# Designing a nanobody against the ferric uptake regulation protein

The target is the ferric uptake regulation protein from Gammaproteobacteria: MADRPQAAVEKRLRDHGVNPTPQRVEIGLLLLARPRHMSADQILVDLRAAGSRISKATVYNTLNLFSEKGIVREVAIDPKRLVYDSTVSVHHHFFNVETGELTDIGSESLEIKGLPKLPDGVVAESVELIVRVRGKS
The starting binder, a nanobody, is: QVQLQESGGGLVQSGGSLRLSCAASRNDILFLGMGWYRQAPGNQRELVASISIVGSANYVDSVKGRFTISRDIAENTVYLQMNSLNPEDTAVYYCKGTEIGPPGLKAYWGKGTQVTVSS

Modelled complex:
């Protein structure tokens, strides 16, 4: 059978108005095949290790395009880097400060109380919580 | 866990051809970056050819135009067609698979197959 994961990625890109070039599909296969959190540098390292000659610029430009088109969501946990989340719905994360790993917090395991009163004329678009963790000493 | 098994090596005269095969134990090599490496006695293992997860092939200069890497996803196999062989191509050829994405890279190597090119 043909590459069903590749065809699914191509369709998802086209459905969001993105022309599925080989490089964009390559990034999409790694990031979109299942829920994942990766930085641009992690994506570049992994693709090159798998035999790609993709450029750093192509990775960054593609991820910016995916974010603009709603294919991925940017998660800003560190001033020095962005993590791209293939799950576009807003949710919460653990961030391991020692390893740099970002993992989802199950929505059923978290209850947020005490949101402050919003200013007049606005509504809350989202609430994002990041729990920074480290190994016990 | 992926196991890789090379076959197709042997003795061939200069100018001849061989086709190497690498069968993977997992049934979906689409998600593995695949490559062929070789090691001659006294040398380090070196890349020969690679094929990305979207099927893009790359070659080192010394084999470009003579070697072709390809894959058959349905057969879970990667090939290296080697044409116009010369004695400098004599080496043990290894198949490498690289699993990518979280939690991190994982490389798998085959046991190797000997290619000997006589003058």
């Amino acid at each position: 059978m043909a590459d069903r994961p590749q065809a699914a990625v191509e369709k998802r890109l086209r459905d969001h108005g993105v022309n599925p070039t080989p490089q964009r599909v390559e990034i999409g296969l790694l990031l979109l095949a299942r829920p994942r959190h990766m930085s641009a540098d992690q994506i570049l390292v992994d693709l090159r290790a798998a035999g790609s000659r993709i450029s750093k610029a192509t990775v960054y430009n593609t991820l910016n395009l995916f974010s603009e088109k709603g294919i991925v969501r940017e998660v800003a946990i560190d001033p020095k880097r962005l993590v791209y989340d293939s799950t576009v719905s807003v949710h919460h994360h653990f961030f391991n400060v020692e390893t740099g790993e970002l993992t989802d917090i199950g929505s059923e395991s978290l209850e947020i109380k005490g949101l402050p009163k919003l200013p007049d004329g606005v509504v809350a678009e989202s609430v994002e919580l990041i729990v920074r963790v480290r190994g016990k000493s | 866990q992926v196991q890789l098994q090379e076959s197709g090596g042997g003795l061939v005269q200069s100018g001849g051809s061989l086709r190497l095969s690498c069968a993977a134990s997992r049934n979906d090599i689409l998600f593995l970056g695949m490559g062929w490496y070789r090691q001659a006695p006294g040398n380090q293992r070196e890349l020969v050819a690679s094929i990305s997860i979207v099927g893009s092939a790359n070659y080192v200069d010394s084999v470009k135009g003579r070697f072709t890497i390809s894959r058959d996803i349905a057969e879970n196999t990667v090939y290296l067609q080697m044409n116009s062989l010369n004695p400098e191509d004599t080496a043990v050829y290894y198949c490498k698979g690289t699993e990518i994405g979280p939690p991190g890279l994982k490389a798998y190597w085959g046991k190797g197959t000997q290619v000997t090119v006589s003058s």

Every structure and outcome below is computed, not measured; the effects are what a prediction model expects and may not reflect real binding. Residues are numbered sequentially along each chain.

## The helix contacts of the first two loops

Step 1 combines L30M, S50N and L105F. With these mutations, the binder appears to bind the target less tightly, so the parent sequence stays as it is. In the parent, the binder's L30, in the first loop (CDR1), rests against D3 and P5 of the target. S50 only grazes the target's G51, and L105, in the third loop (CDR3), lies against D46 and A49. The model cannot place the variant reliably, so its new contacts are unknown. One possible inference is that phenylalanine's bulkier ring fits poorly where L105 sat, but the three changes are not separated.

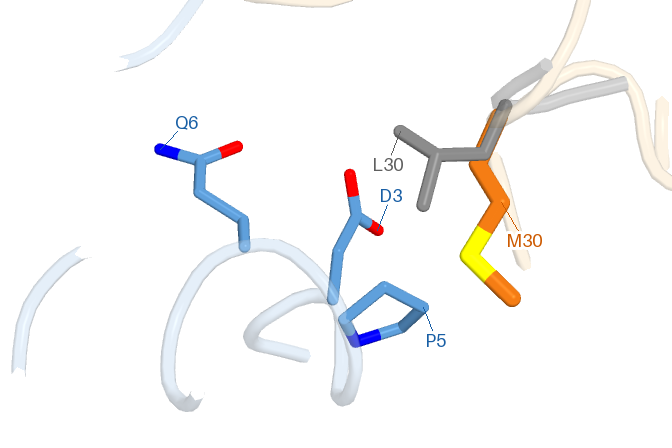
L30M in close-up near target residues D3, P5 and Q6, with the old side chain gray, the new one orange and the target's residues blue. Here and below, any dashes link polar atoms that lie close in one sampled model; the text goes by what most predictions agree on, which may be fewer bonds.

Step 2 returns to the same parent and tries I53T, N58S and G101N. Given these mutations, the variant is expected to fall short of the parent sequence in binding the target, and it is not carried forward. I53, in the second loop (CDR2), sits on the target's E26 and L29. The side chain of N58 hydrogen-bonds to the backbone of G51 and touches R53, while the backbone of G101 hydrogen-bonds to D46. The variant's pose is too uncertain to show which of these survive. A plausible contributor is I53T, since threonine is more polar than isoleucine and offers less to a hydrophobic neighbor such as L29.

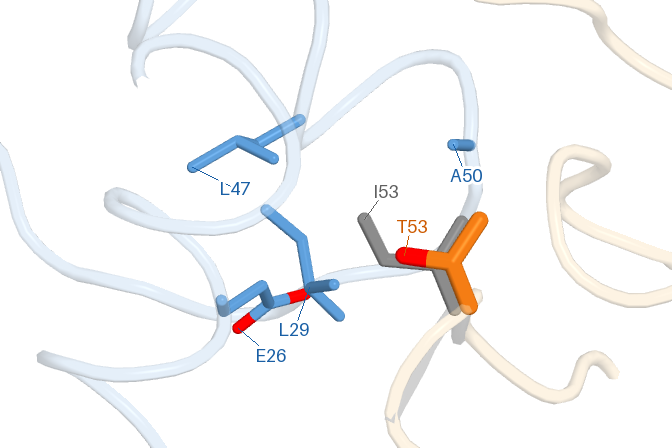
I53T, laid onto the earlier design's pose, near target residues E26, L29, L47 and A50.

Step 3 changes two of those positions differently, with I53D and N58H. With this pair, the overall complex seems more loosely bound in the prediction, and the parent sequence is again kept. The same contacts are at stake: I53 against E26 and L29, and N58 with G51 and R53. No dependable pose emerges for the variant. Aspartate at 53 would bring a negative charge toward the target's E26, also negative, and would replace a hydrophobic side chain beside L29. That probably hurts, although N58H may share the blame.

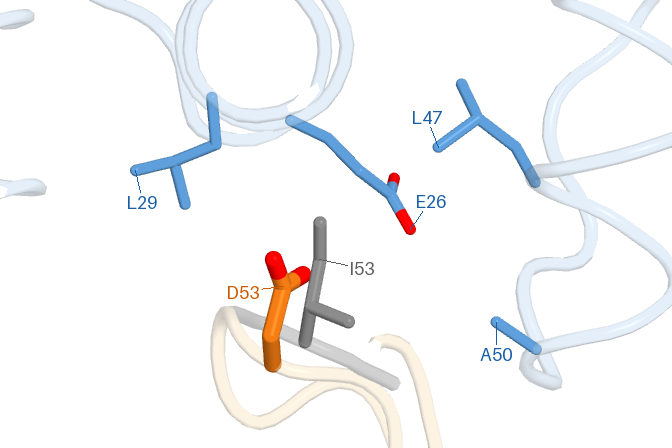
I53D, laid onto the earlier design's pose, near target residues E26, L29, L47 and A50.

## The A49 to S52 stretch and the arginine edge

Step 4 pairs S52T in CDR2 with T98Y in CDR3. The S52T and T98Y variant is predicted to show stronger binding than the parent sequence, and it becomes the new parent. S52 merely brushes the target's E26, A50, G51 and S52; T52 hydrogen-bonds to E26 and rests on G51 and S52. T98 touches only A49, whereas the side chain of Y98 hydrogen-bonds to the backbone of A49 and also covers A50. The whole pose shifts, trading I100's contacts with D46 and A50 for backbone hydrogen bonds from I100 to R34 and from G101 to R36. Tyrosine's larger aromatic surface likely helps, but the gain belongs to the pair.

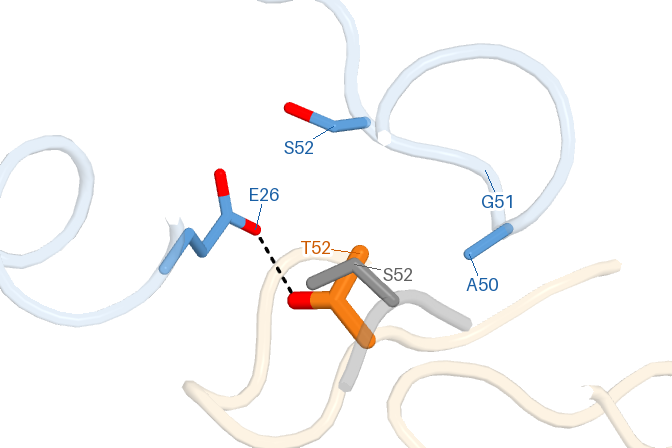
S52T in close-up near target residues E26, A50, G51 and S52.

Step 5 stays in CDR3 with I100L, P103I and L105I. As a result of these mutations, predicted affinity decreases, and the parent sequence from step 4 is retained. L100 keeps the contact with the target's L30 and the backbone hydrogen bond to R34, and adds R36. I103 just reaches R36, where P103 had no steady contact, and I105 still lies against D46. The one listed loss is the binder's L32 coming away from A50. These contacts are mostly kept or gained, so they do not really explain the predicted decline.

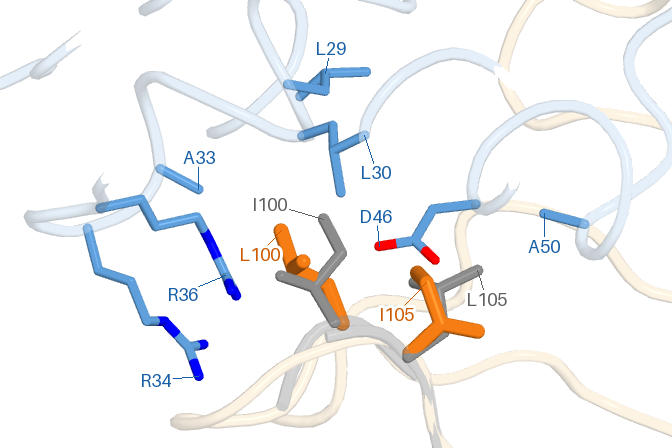
I100L and L105I near target residues L29, L30, A33, R34, R36, D46 and A50.

Step 6 tests T52S, N58D and L105Y. Predicted affinity for this variant goes down sharply, and the mutations are dropped. In the parent, T52 hydrogen-bonds to the target's E26 and touches G51 and S52, N58 is only marginally near R53, and L105 rests on D46. The model finds no trustworthy placement for the variant. On charge alone, an aspartate near R53 could look attractive, so simple charge matching does not account for the drop. Which of the three mutations matters most remains open.

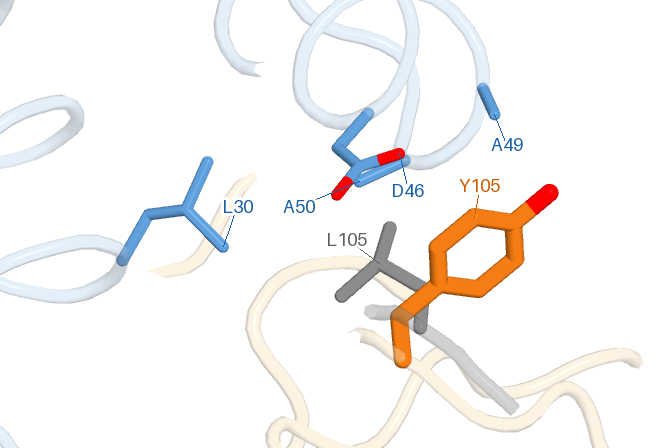
L105Y in close-up near target residues L30, D46, A49 and A50.

Step 7 combines A57I in CDR2 with Y98V in CDR3. With these two mutations, the binder appears to bind the target much less tightly, and the parent sequence is unchanged. A57 has no steady target contact, while Y98 holds the backbone of A49 through its side chain and covers A49 and A50. The variant's own contacts cannot be read with confidence. Valine is smaller than tyrosine and has no hydroxyl, so it probably gives up part of that interaction, though A57I could also contribute.

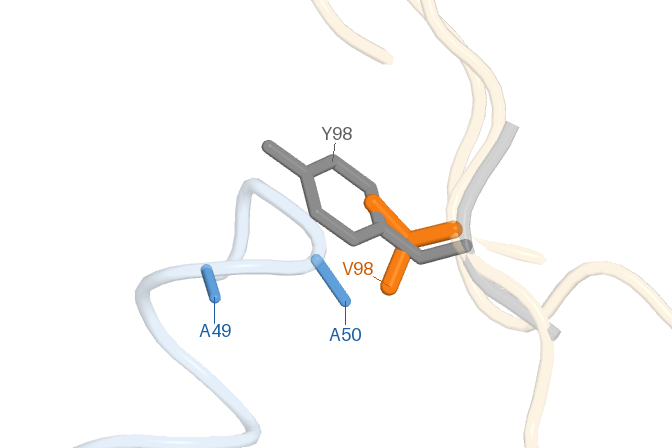
Y98V in close-up near target residues A49 and A50.

Step 8 repeats A57I and Y98V and adds I100L. Given the three mutations, the variant is expected to fall short of the parent sequence in binding the target, and is set aside. This time a pose is available. V98 touches A50 but loses both the contact and the hydrogen bond with A49, consistent with its smaller, nonpolar side chain. L100 keeps L30 but not the backbone hydrogen bond to R34, and G101 loses its backbone bond to R36. The binder's K96 gains a hydrogen bond to the backbone of A49, evidently without making up the difference.

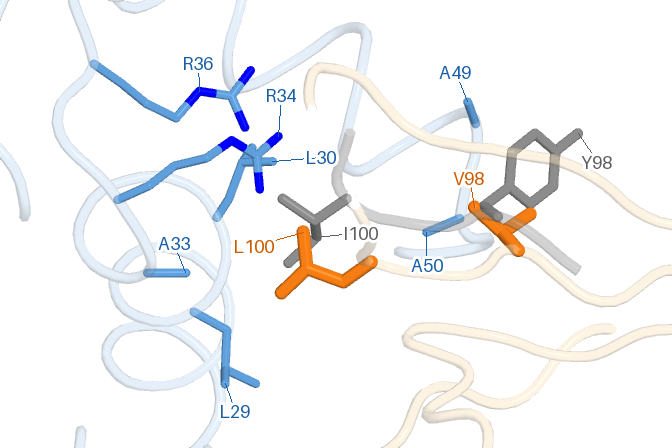
I100L and Y98V near target residues L29, L30, A33, R34, R36, A49 and A50.

## Around D46 and the hydrophobic center

Step 9 changes three neighbors in CDR3: P103I, G104R and L105I. With these mutations, the overall complex seems more tightly bound in the prediction, and the variant becomes the new parent. I103 gains a backbone hydrogen bond to the target's R36 and touches E101. G104 had only grazed R36 and D46; R104 now lies against Q42 and D46 and forms a salt bridge with D46. I105 keeps its contact with D46 and adds a backbone hydrogen bond to it. The opposite charges of R104 and D46 offer a likely reason, but the three mutations arrive together.

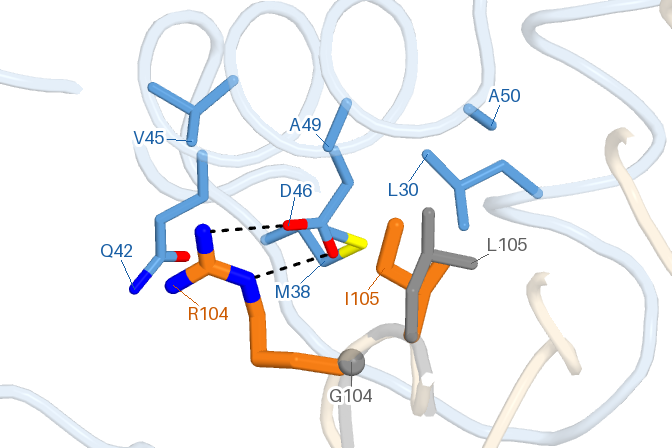
L105I and G104R near target residues L30, M38, Q42, V45, D46, A49 and A50.

Step 10 brings Y98V and I100L to this new background. The variant is predicted to show weaker binding than the parent sequence, so neither mutation is kept. V98 again touches A50 alone, losing the contact and hydrogen bond with A49. L100 gives up the target's L29 but gains R36 and a backbone hydrogen bond to R34. S50 and T52 pick up hydrogen bonds to the backbone of G51 and to E26, while L32 leaves L30, L47 and A50. The reduced hydrophobic contact around L32 and position 98 may outweigh the new polar contacts.

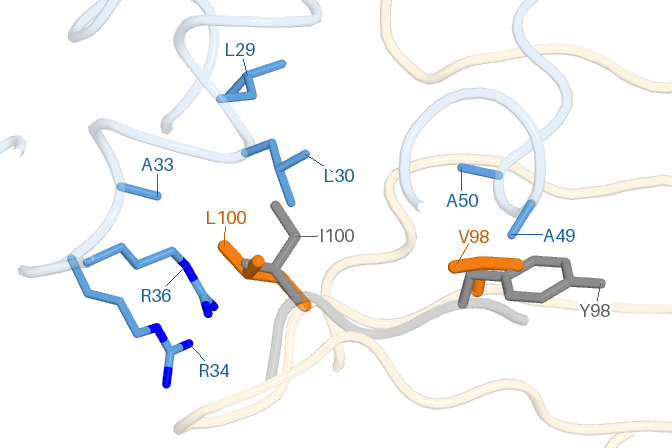
I100L and Y98V near target residues L29, L30, A33, R34, R36, A49 and A50.

Step 11 joins L32F in CDR1 with I103L in CDR3. As a result of this pair, predicted affinity decreases strongly, and the parent sequence stands. F32 keeps L32's neighbors, L30, L47 and A50, and adds E26 and L29. L103 retains the backbone hydrogen bond to R36 but no longer touches E101. T52 also gains a hydrogen bond to E26. Most of this looks favorable on paper, so the contacts do not explain so large a drop.

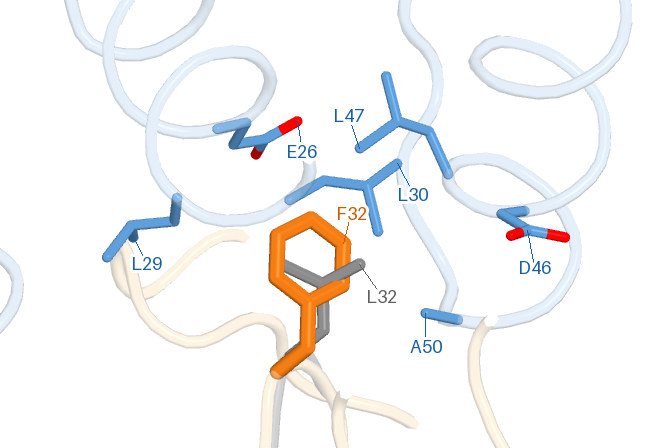
L32F in close-up near target residues E26, L29, L30, D46, L47 and A50.

Step 12 pairs Y98V with K106I. Predicted affinity for this variant goes down sharply, and the parent sequence remains in place. Y98 holds A49 and A50 as before, while K106 makes no steady contact with the target. The variant has no pose firm enough to interpret. Losing tyrosine's size and hydroxyl is again a reasonable suspect, but K106I is not tested separately.

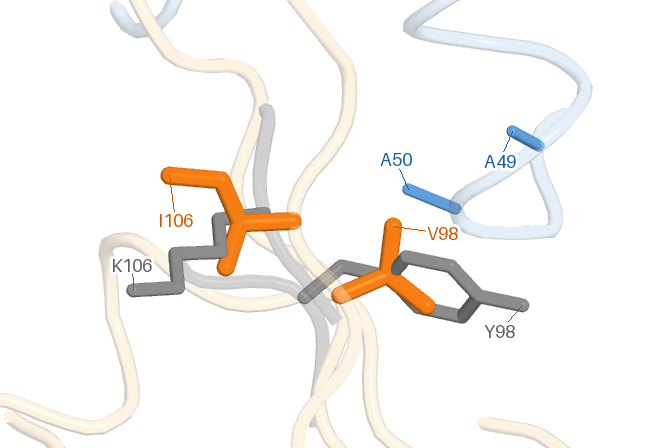
Y98V and K106I, laid onto the earlier design's pose, near target residues A49 and A50.

## From P5 to R34

Step 13 combines I29A and L30I in CDR1 with I100L in CDR3. With these mutations, the binder appears to bind the target more tightly, and the variant becomes the new parent. Position 29 has no steady contact before or after, and I30 rests on the target's P5 just as L30 did. L100 keeps L30, loses L29 and gains a backbone hydrogen bond to R34. Nearby, E99 forms a salt bridge with R34, and G101 adds a backbone hydrogen bond to it. The binder's L32 moves onto L29 and away from L47 and A50, and N58 loses R53. The opposite charges of E99 and R34 may help offset those losses.

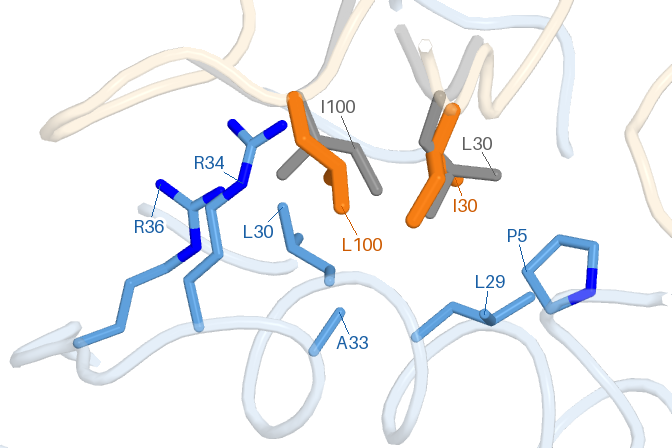
I100L and L30I near target residues P5, L29, L30, A33, R34 and R36.

Step 14 tries L100V, P102F and I105Q. Given these mutations, the variant is expected to fall short of the parent sequence in binding the target, and is not adopted. V100 still touches L30 but loses the backbone hydrogen bond to R34. E99 and G101 also lose their bonds to R34, though F102 now rests against it. Q105 touches L30 and D46 without the former backbone hydrogen bond to D46. New contacts include hydrogen bonds from T52 to E26 and from Y98 to D46. The lost charge pairing at R34 is a plausible cost.

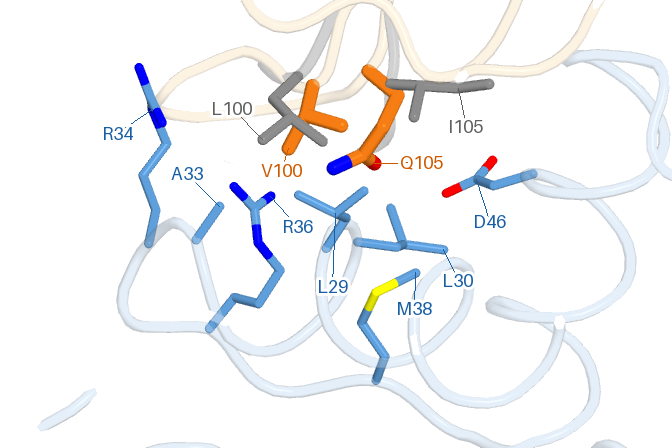
L100V and I105Q near target residues L29, L30, A33, R34, R36, M38 and D46.

Step 15 introduces G33P, Y98F and I105V. With these mutations, the overall complex seems far more loosely bound in the prediction, and the parent sequence is kept. G33 only skims A50, Y98 covers A49 and A50, and I105 contacts D46 both directly and through a backbone hydrogen bond. The variant's pose is unreliable, so the contacts cannot assign a cause. Proline restricts the backbone more than glycine and may disturb CDR1, but that is only one possibility.

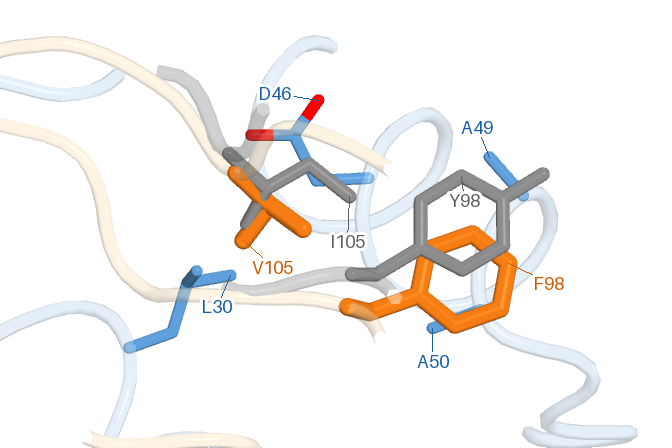
I105V and Y98F near target residues L30, D46, A49 and A50.

Step 16 tests N58Q, Y98F and G101R. The variant is predicted to show weaker binding than the parent sequence, which therefore stays unchanged. Q58 keeps the side-chain hydrogen bond to the backbone of G51 but only touches R53, where N58 also hydrogen-bonds. F98 covers A49 and A50 just as Y98 does. R101 keeps the backbone hydrogen bond to R36 but loses the one to R34, and E99's salt bridge with R34 disappears. I53 also leaves Q6. A positive side chain at 101, near two target arginines, is a likely source of repulsion.

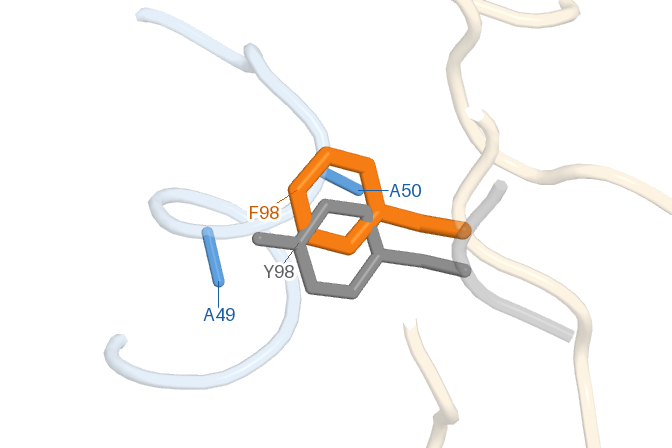
Y98F in close-up near target residues A49 and A50.

## The final design

The best design is the parent sequence from step 13, predicted to bind far more strongly than the starting nanobody: QVQLQESGGGLVQSGGSLRLSCAASRNDAIFLGMGWYRQAPGNQRELVASITIVGSANYVDSVKGRFTISRDIAENTVYLQMNSLNPEDTAVYYCKGYELGPIRIKAYWGKGTQVTVSS

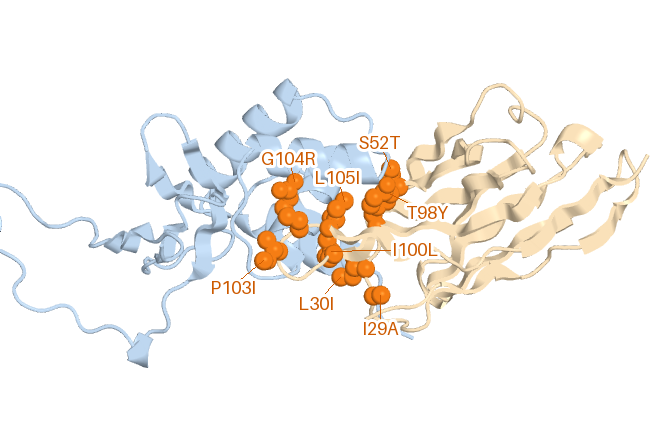
The whole final complex, with the target pale blue, the binder pale orange and the side chains that differ from the start shown as orange spheres.

## What this target wants from a binder

The predictions favor a binder that covers the target's helices with hydrophobic side chains and meets its charged edge with opposite charges. In CDR1, isoleucine at 30 suits P5. In CDR2, isoleucine at 53 sits by Q6 and L29, and both the polar and the charged replacement belong to variants predicted to bind less well. Threonine at 52 and asparagine at 58 are also favored near G51, with N58 reaching R53 too.

In CDR3, tyrosine at 98 is the preferred cover for A49 and A50. Valine and phenylalanine there appear only in variants with lower predicted affinity, always alongside other mutations. Arginine at 104 matches D46, and glutamate at 99 can pair with R34. Isoleucine at 103 and 105 works in the final combination, although the same pair accompanies a predicted loss in step 5. Leucine at 100 likewise depends on context: it appears in several variants predicted to fall short before joining the best one.

The predictions advise against an acid at 53 facing E26, a positive side chain at 101 beside R34 and R36, and casual replacement of Y98. They also warn against counting contacts alone, since L32F with I103L gains several and is still predicted to fare much worse. Because most mutations were tested in groups, these remain preferences to test singly, not settled rules.